Side-chain replacements in a nanobody against a Drulisvirus IrrE-like protein

A tyrosine on a β-strand, offering both its ring and its backbone to a partner, marked the chosen site on the IrrE N-terminal-like domain-containing protein of Drulisvirus. All structures and effects on binding described here came from computational prediction, and none was measured in a laboratory.

The target sequence was: MKAKHIKVTVPIYGTEMFITSEEEECTRLAKKHCGVRVGHEDYCANGMVVYANDTQIIWLPARASLRTIAHECTHIAMNMCHYKGMLIDTNNQEPFTYLMGYLVYEVERAHKRLNNDN

The starting nanobody, of 124 residues, was: QVQLQESGGGLVQPGGSLRLSCAASGRYFSNSDMGWFRQAPGKGREFVASIGGGGGGTDYTDSVKGRFTISRDNAKNTMYLQMNNLKPEDTATYYCARKVYLIKNGQRKELYHWGQGTQVTVSS

Residues were numbered sequentially along each chain, not by an antibody scheme. In the starting model, Tyr101 and Ile103 of the binder's CDR3 loop paired backbone to backbone with that tyrosine, target Tyr51, and with target Val49. CDR1 lay against target His33 and Asn53. Each design was made from the best one so far, called the template.

The first design changed Leu102 to Ala and Asn105 to Tyr in CDR3, and predicted affinity decreased. The leucine had rested against target Val38, Asp42, Met48 and Val50, whereas alanine hardly reached the strand. Tyr105 kept the asparagine's contact with target Ala45 and hydrogen-bonded to the backbone there and at Cys44. Lost nonpolar packing may have outweighed these bonds, although the design could not separate the two effects.

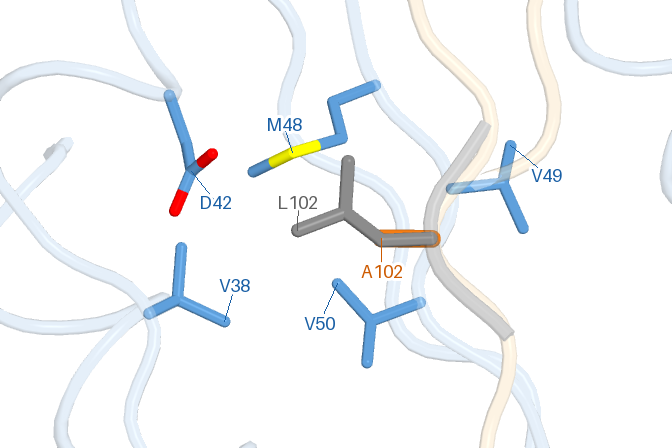
Leu102 to Ala, with the old side chain gray, the new one orange, and target Val38, Asp42, Met48, Val49 and Val50 blue. Dashes in these pictures mark polar contacts in a single prediction; the text goes by what most predictions agree on, which may be fewer bonds.

Changing Gly54 to Val in CDR2 increased predicted affinity. Glycine had only grazed target His82 and Tyr83, and valine settled against both, probably because its branched nonpolar side chain could cover part of their rings. In CDR1, Arg27 and Tyr28 also gained hydrogen bonds to the target. This design became the template.

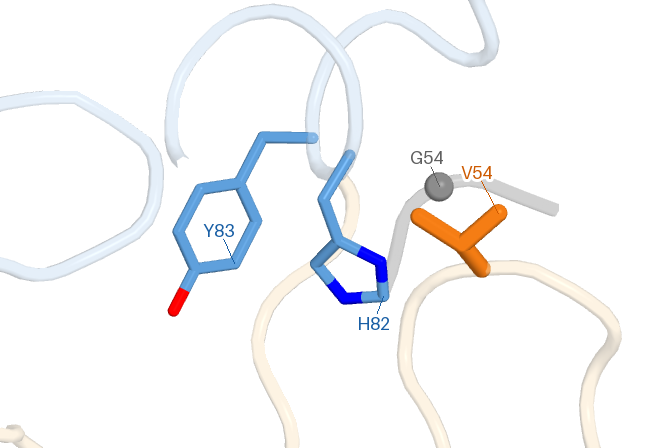
Gly54 to Val beside target His82 and Tyr83.

Asn105 to Val together with His113 to Ser was expected to hurt binding. In the template, Asn105 hydrogen-bonded to the backbone of target Cys44 and touched Ala45. Valine, whose side chain cannot form such a bond, lay against target His71 instead. Serine preserved the histidine's contact with target Gly35, which made position 105 the likelier source of the loss. Neither replacement was kept.

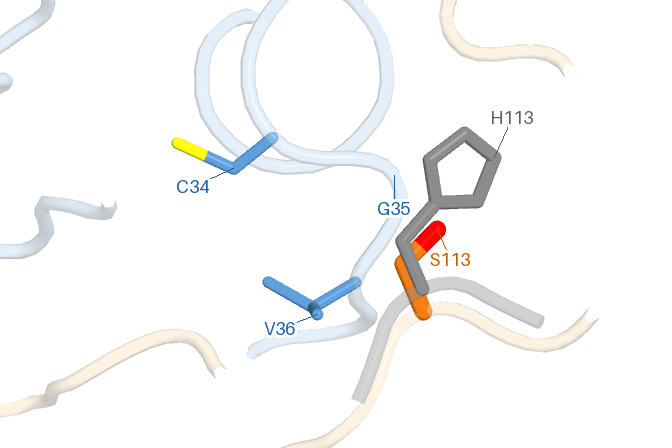
His113 to Ser near target Cys34, Gly35 and Val36.

With Asn31 to Gly in CDR1, predicted affinity increased. The asparagine's hydrogen bond to the backbone of target Tyr83 disappeared, and glycine made almost no contact. Nearby, however, binder Tyr28 came to rest on target His33, and binder Ser32 moved its hydrogen bond from target Asn53 to the backbone of Ala52. Glycine's conformational freedom may have let the loop seat better. Gly31 joined Val54 in the template.

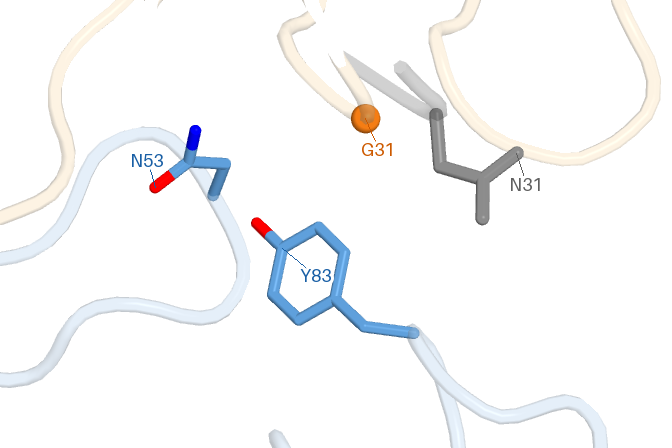
Asn31 to Gly near target Asn53 and Tyr83.

The next design combined Tyr101 to Asn with Leu111 to Phe, and predicted affinity decreased sharply. The binder's tyrosine had met target Tyr51 through both packing and backbone pairing, while the leucine had touched target Val36. The new complex could not be modelled reliably, so its contacts were unknown and the loss could not be assigned to either replacement.

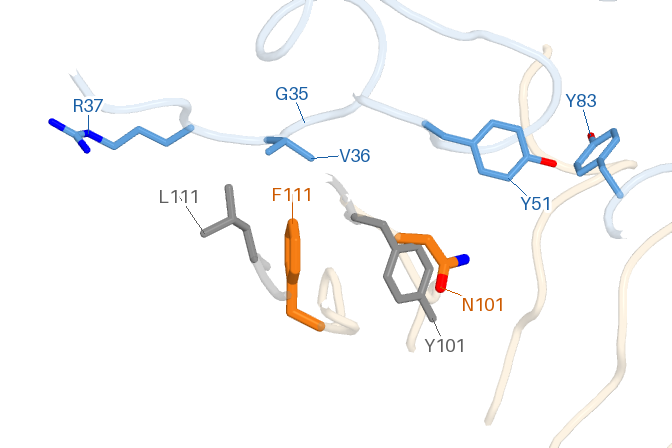
Tyr101 to Asn and Leu111 to Phe, with target Gly35, Val36, Arg37, Tyr51 and Tyr83.

Tyr101 to Asp, made alone, was expected to hurt binding greatly. Aspartate retained both the backbone bond and contact with target Tyr51, although binder Ser32 and Arg98 lost their hydrogen bonds to the target backbone. A small charged group was presumably a poor substitute for an aromatic ring here, since a carboxylate is costly to withdraw from water. The template kept its tyrosine.

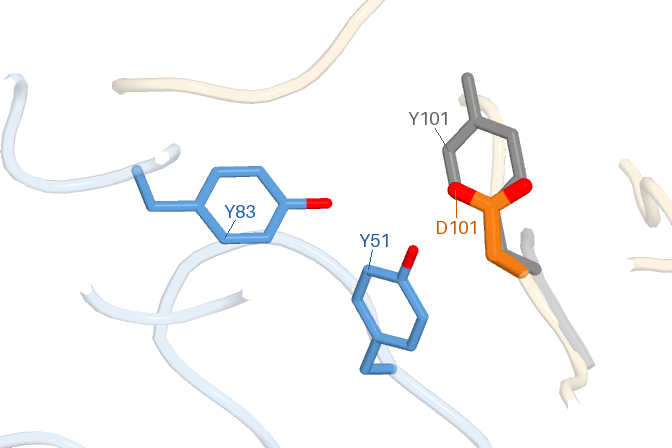
Tyr101 to Asp beside target Tyr51 and Tyr83.

Lys109 to Arg in CDR3 left predicted affinity essentially unchanged. Both side chains formed a salt bridge with target Asp42, suggesting that either positive group could serve. Lysine was retained.

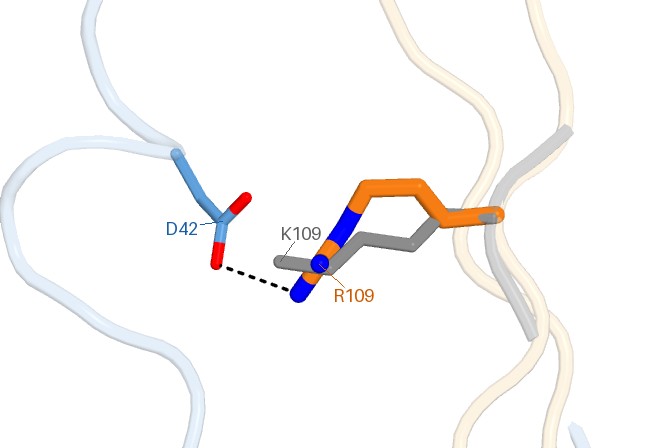
Lys109 to Arg beside target Asp42.

A large decrease in predicted affinity followed the change of Val100 to Met. Valine had fitted against target Cys34 and Val36, and methionine kept these contacts while extending to target Tyr51 and Ala52. Meanwhile binder Val2 and Tyr28 lost their packing on target Cys34 and His33, and binder Ser32 switched hydrogen-bond partners. The longer side chain may have crowded a space suited to valine and displaced its neighbours.

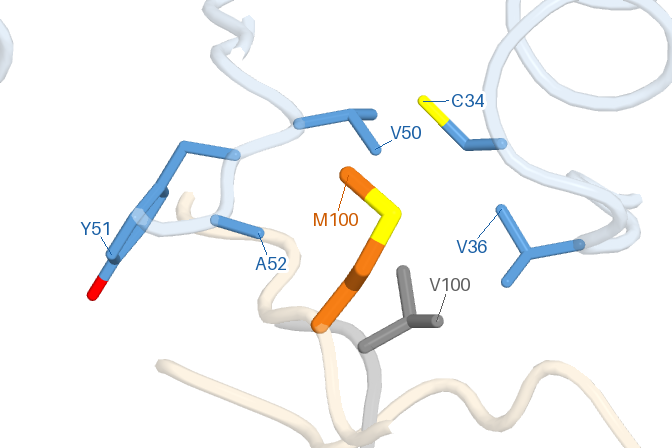
Val100 to Met among target Cys34, Val36, Val50, Tyr51 and Ala52.

Pairing Ser32 to Ala with Leu111 to Arg made no appreciable difference to predicted affinity. Alanine gave up the serine's hydrogen bond to target Ala52. Arginine still touched target Val36, and added a bond to the backbone of Arg37 and a salt bridge with Asp42, while binder Leu102 drew away from target Val38 and Asp42. Gains and losses may have cancelled, and the template stayed as it was.

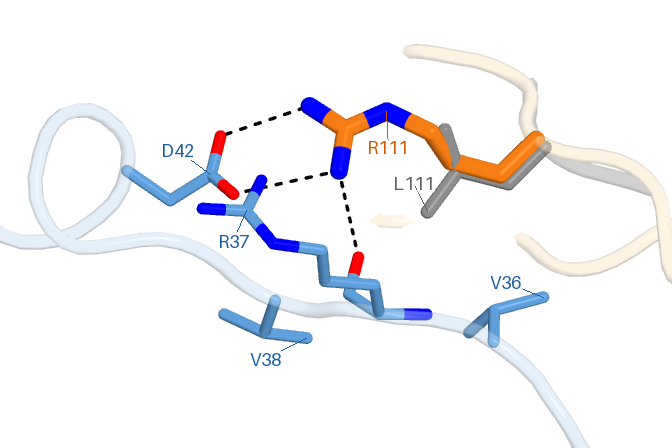
Leu111 to Arg with target Val36, Arg37, Val38 and Asp42.

Two CDR1 replacements, Tyr28 to Pro and Gly31 to Ala, together decreased predicted affinity. The tyrosine's packing against target His33 was lost, with proline only brushing target Asn53. Alanine, like glycine, made little contact. Either the missing ring or a stiffer loop could have been responsible, and both replacements were dropped.

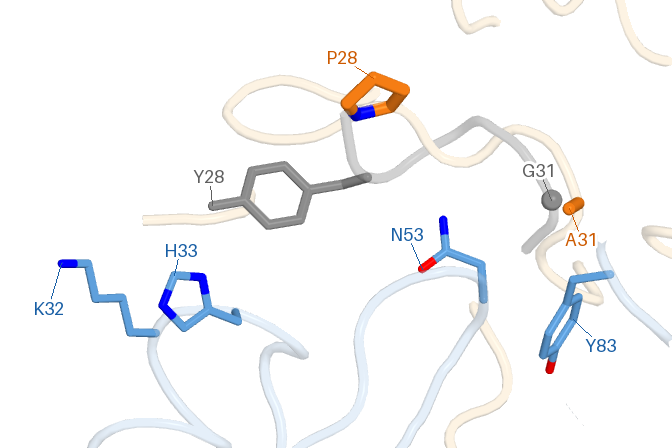
Tyr28 to Pro and Gly31 to Ala, with target Lys32, His33, Asn53 and Tyr83.

Ser32 to Met combined with Asp33 to Trp was expected to hurt severely. Methionine leaned on target Asn53 in place of the serine's bond to target Ala52. Asp33 had scarcely met the target, and tryptophan found no stable partner. Binder Tyr28 also left target His33, and binder Ser30 lost its backbone bond to target Asn53, suggesting that the added bulk had shifted CDR1.

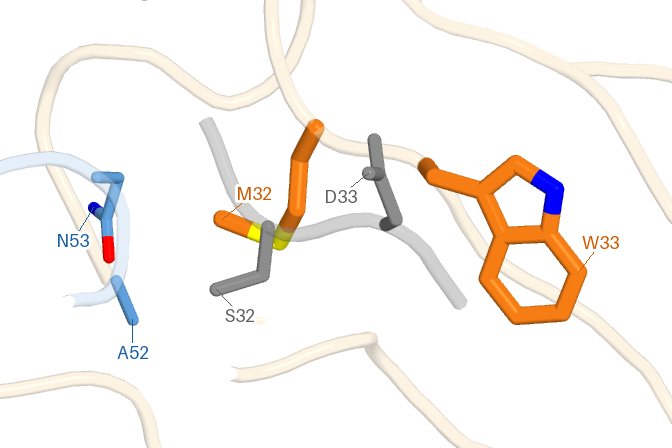
Ser32 to Met and Asp33 to Trp near target Ala52 and Asn53.

Predicted affinity decreased when CDR3 carried Tyr112 to His. Both side chains made only marginal contact around target Val36, so their own contacts did not explain the result. Binder Val2, Tyr28 and Ser32 each lost an interaction, hinting that the tyrosine supported the binding surface indirectly.

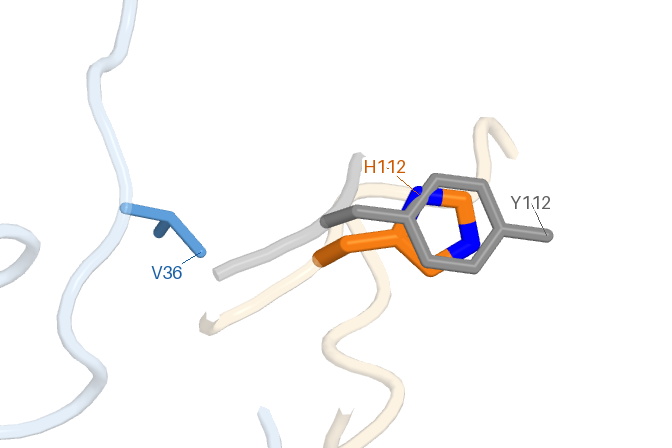
Tyr112 to His near target Val36.

The single replacement Leu102 to Gly decreased predicted affinity steeply. It removed a side chain that had covered target Val38, Asp42 and Met48, and no dependable bound arrangement emerged. Glycine probably both emptied this largely nonpolar patch and loosened the strand-pairing segment of CDR3. The result agreed with the earlier design containing Ala102.

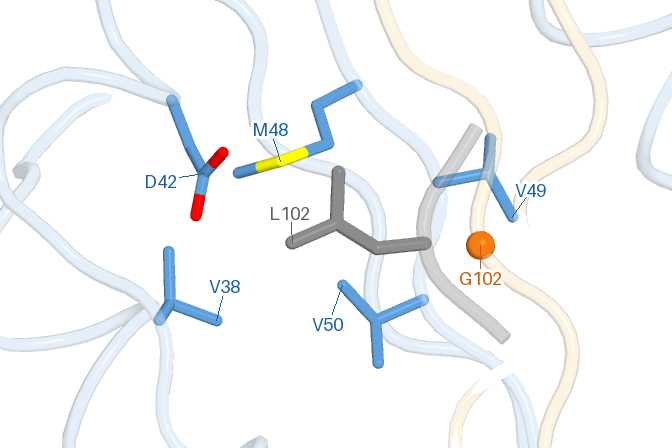
Leu102 to Gly among target Val38, Asp42, Met48, Val49 and Val50.

Ser30 to Val together with Leu111 to Arg was expected to help. Valine kept the serine's hydrogen bond to target Asn53, which came from the binder's backbone. Arginine exchanged the leucine's packing on target Val36 for a bond to the backbone of Arg37 and a salt bridge with Asp42. Binder Lys109 lost its own bridge to that aspartate, Leu102 again lost some packing, and binder Val2 gained a backbone bond with target Lys32. Because Arg111 had brought no net gain alongside Ala32, and Val30 was never tried alone, the benefit could be credited only to the pair. Both entered the template.

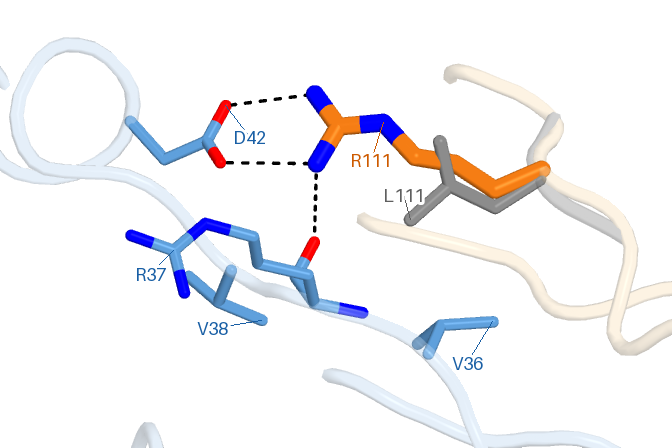
Leu111 to Arg beside target Val36, Arg37, Val38 and Asp42.

After His113 was changed to Ala, predicted affinity stayed about level. Histidine had touched target Cys34 and Gly35, and alanine kept only the latter contact. The ring therefore seemed to contribute little, but the replacement was not carried forward.

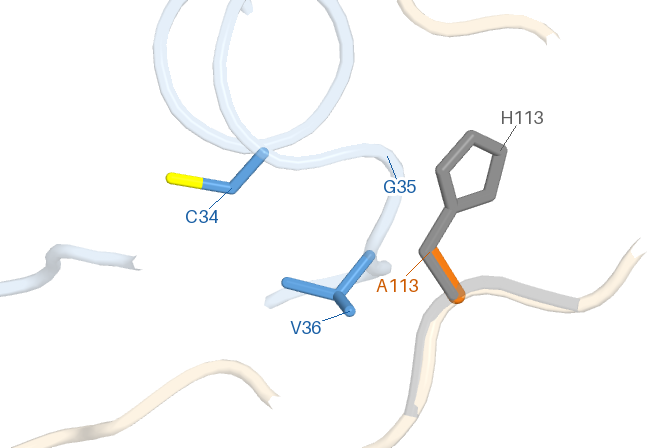
His113 to Ala near target Cys34, Gly35 and Val36.

Val100 to Asn produced a large decrease in predicted affinity. Where valine had nestled against target Cys34 and Val36, the asparagine variant could not be placed on the target with any certainty. Since the two side chains are similar in size, a polar amide in nonpolar surroundings was a plausible cause, as was the loss of valine's strand-favoring branched shape.

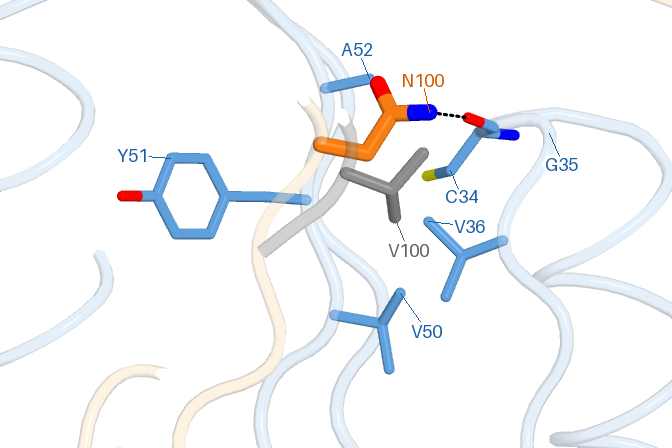
Val100 to Asn among target Cys34, Gly35, Val36, Val50, Tyr51 and Ala52.

The best design overall carried Ser30 to Val, Asn31 to Gly, Gly54 to Val and Leu111 to Arg. Its predicted binding was far better than that of the starting nanobody, and its interface was modelled with confidence.

Its sequence was: QVQLQESGGGLVQPGGSLRLSCAASGRYFVGSDMGWFRQAPGKGREFVASIGGVGGGTDYTDSVKGRFTISRDNAKNTMYLQMNNLKPEDTATYYCARKVYLIKNGQRKERYHWGQGTQVTVSS

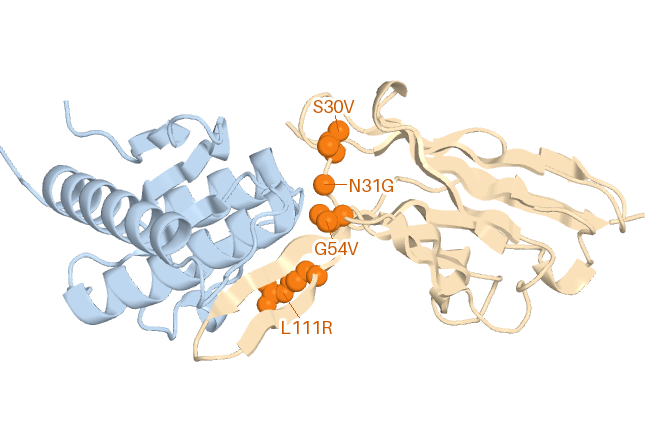
The whole final complex, with the target pale blue, the binder pale orange and side chains that differ from the start as orange spheres.

Taken together, the predictions favored a binder whose CDR3 paired with the target strand at Val49 and Tyr51. That segment did best with a compact nonpolar valine at 100, an aromatic ring at 101 and a leucine at 102, beside Ile103, which was never varied. Around this core, the predictions favored valine at binder position 54 against target His82 and Tyr83, glycine at binder position 31, and the combination of Val30 with Arg111. The best design also kept positive charge facing target Asp42, binder Tyr28 on target His33, and a hydrogen-bonding asparagine at binder position 105. Arginine at 109 and alanine at 113 were tolerated. The binder changes to avoid, according to the predictions, were a longer or polar residue at 100, a small polar or acidic one at 101, truncation at 102, histidine at 112, and added bulk at 32 and 33 together.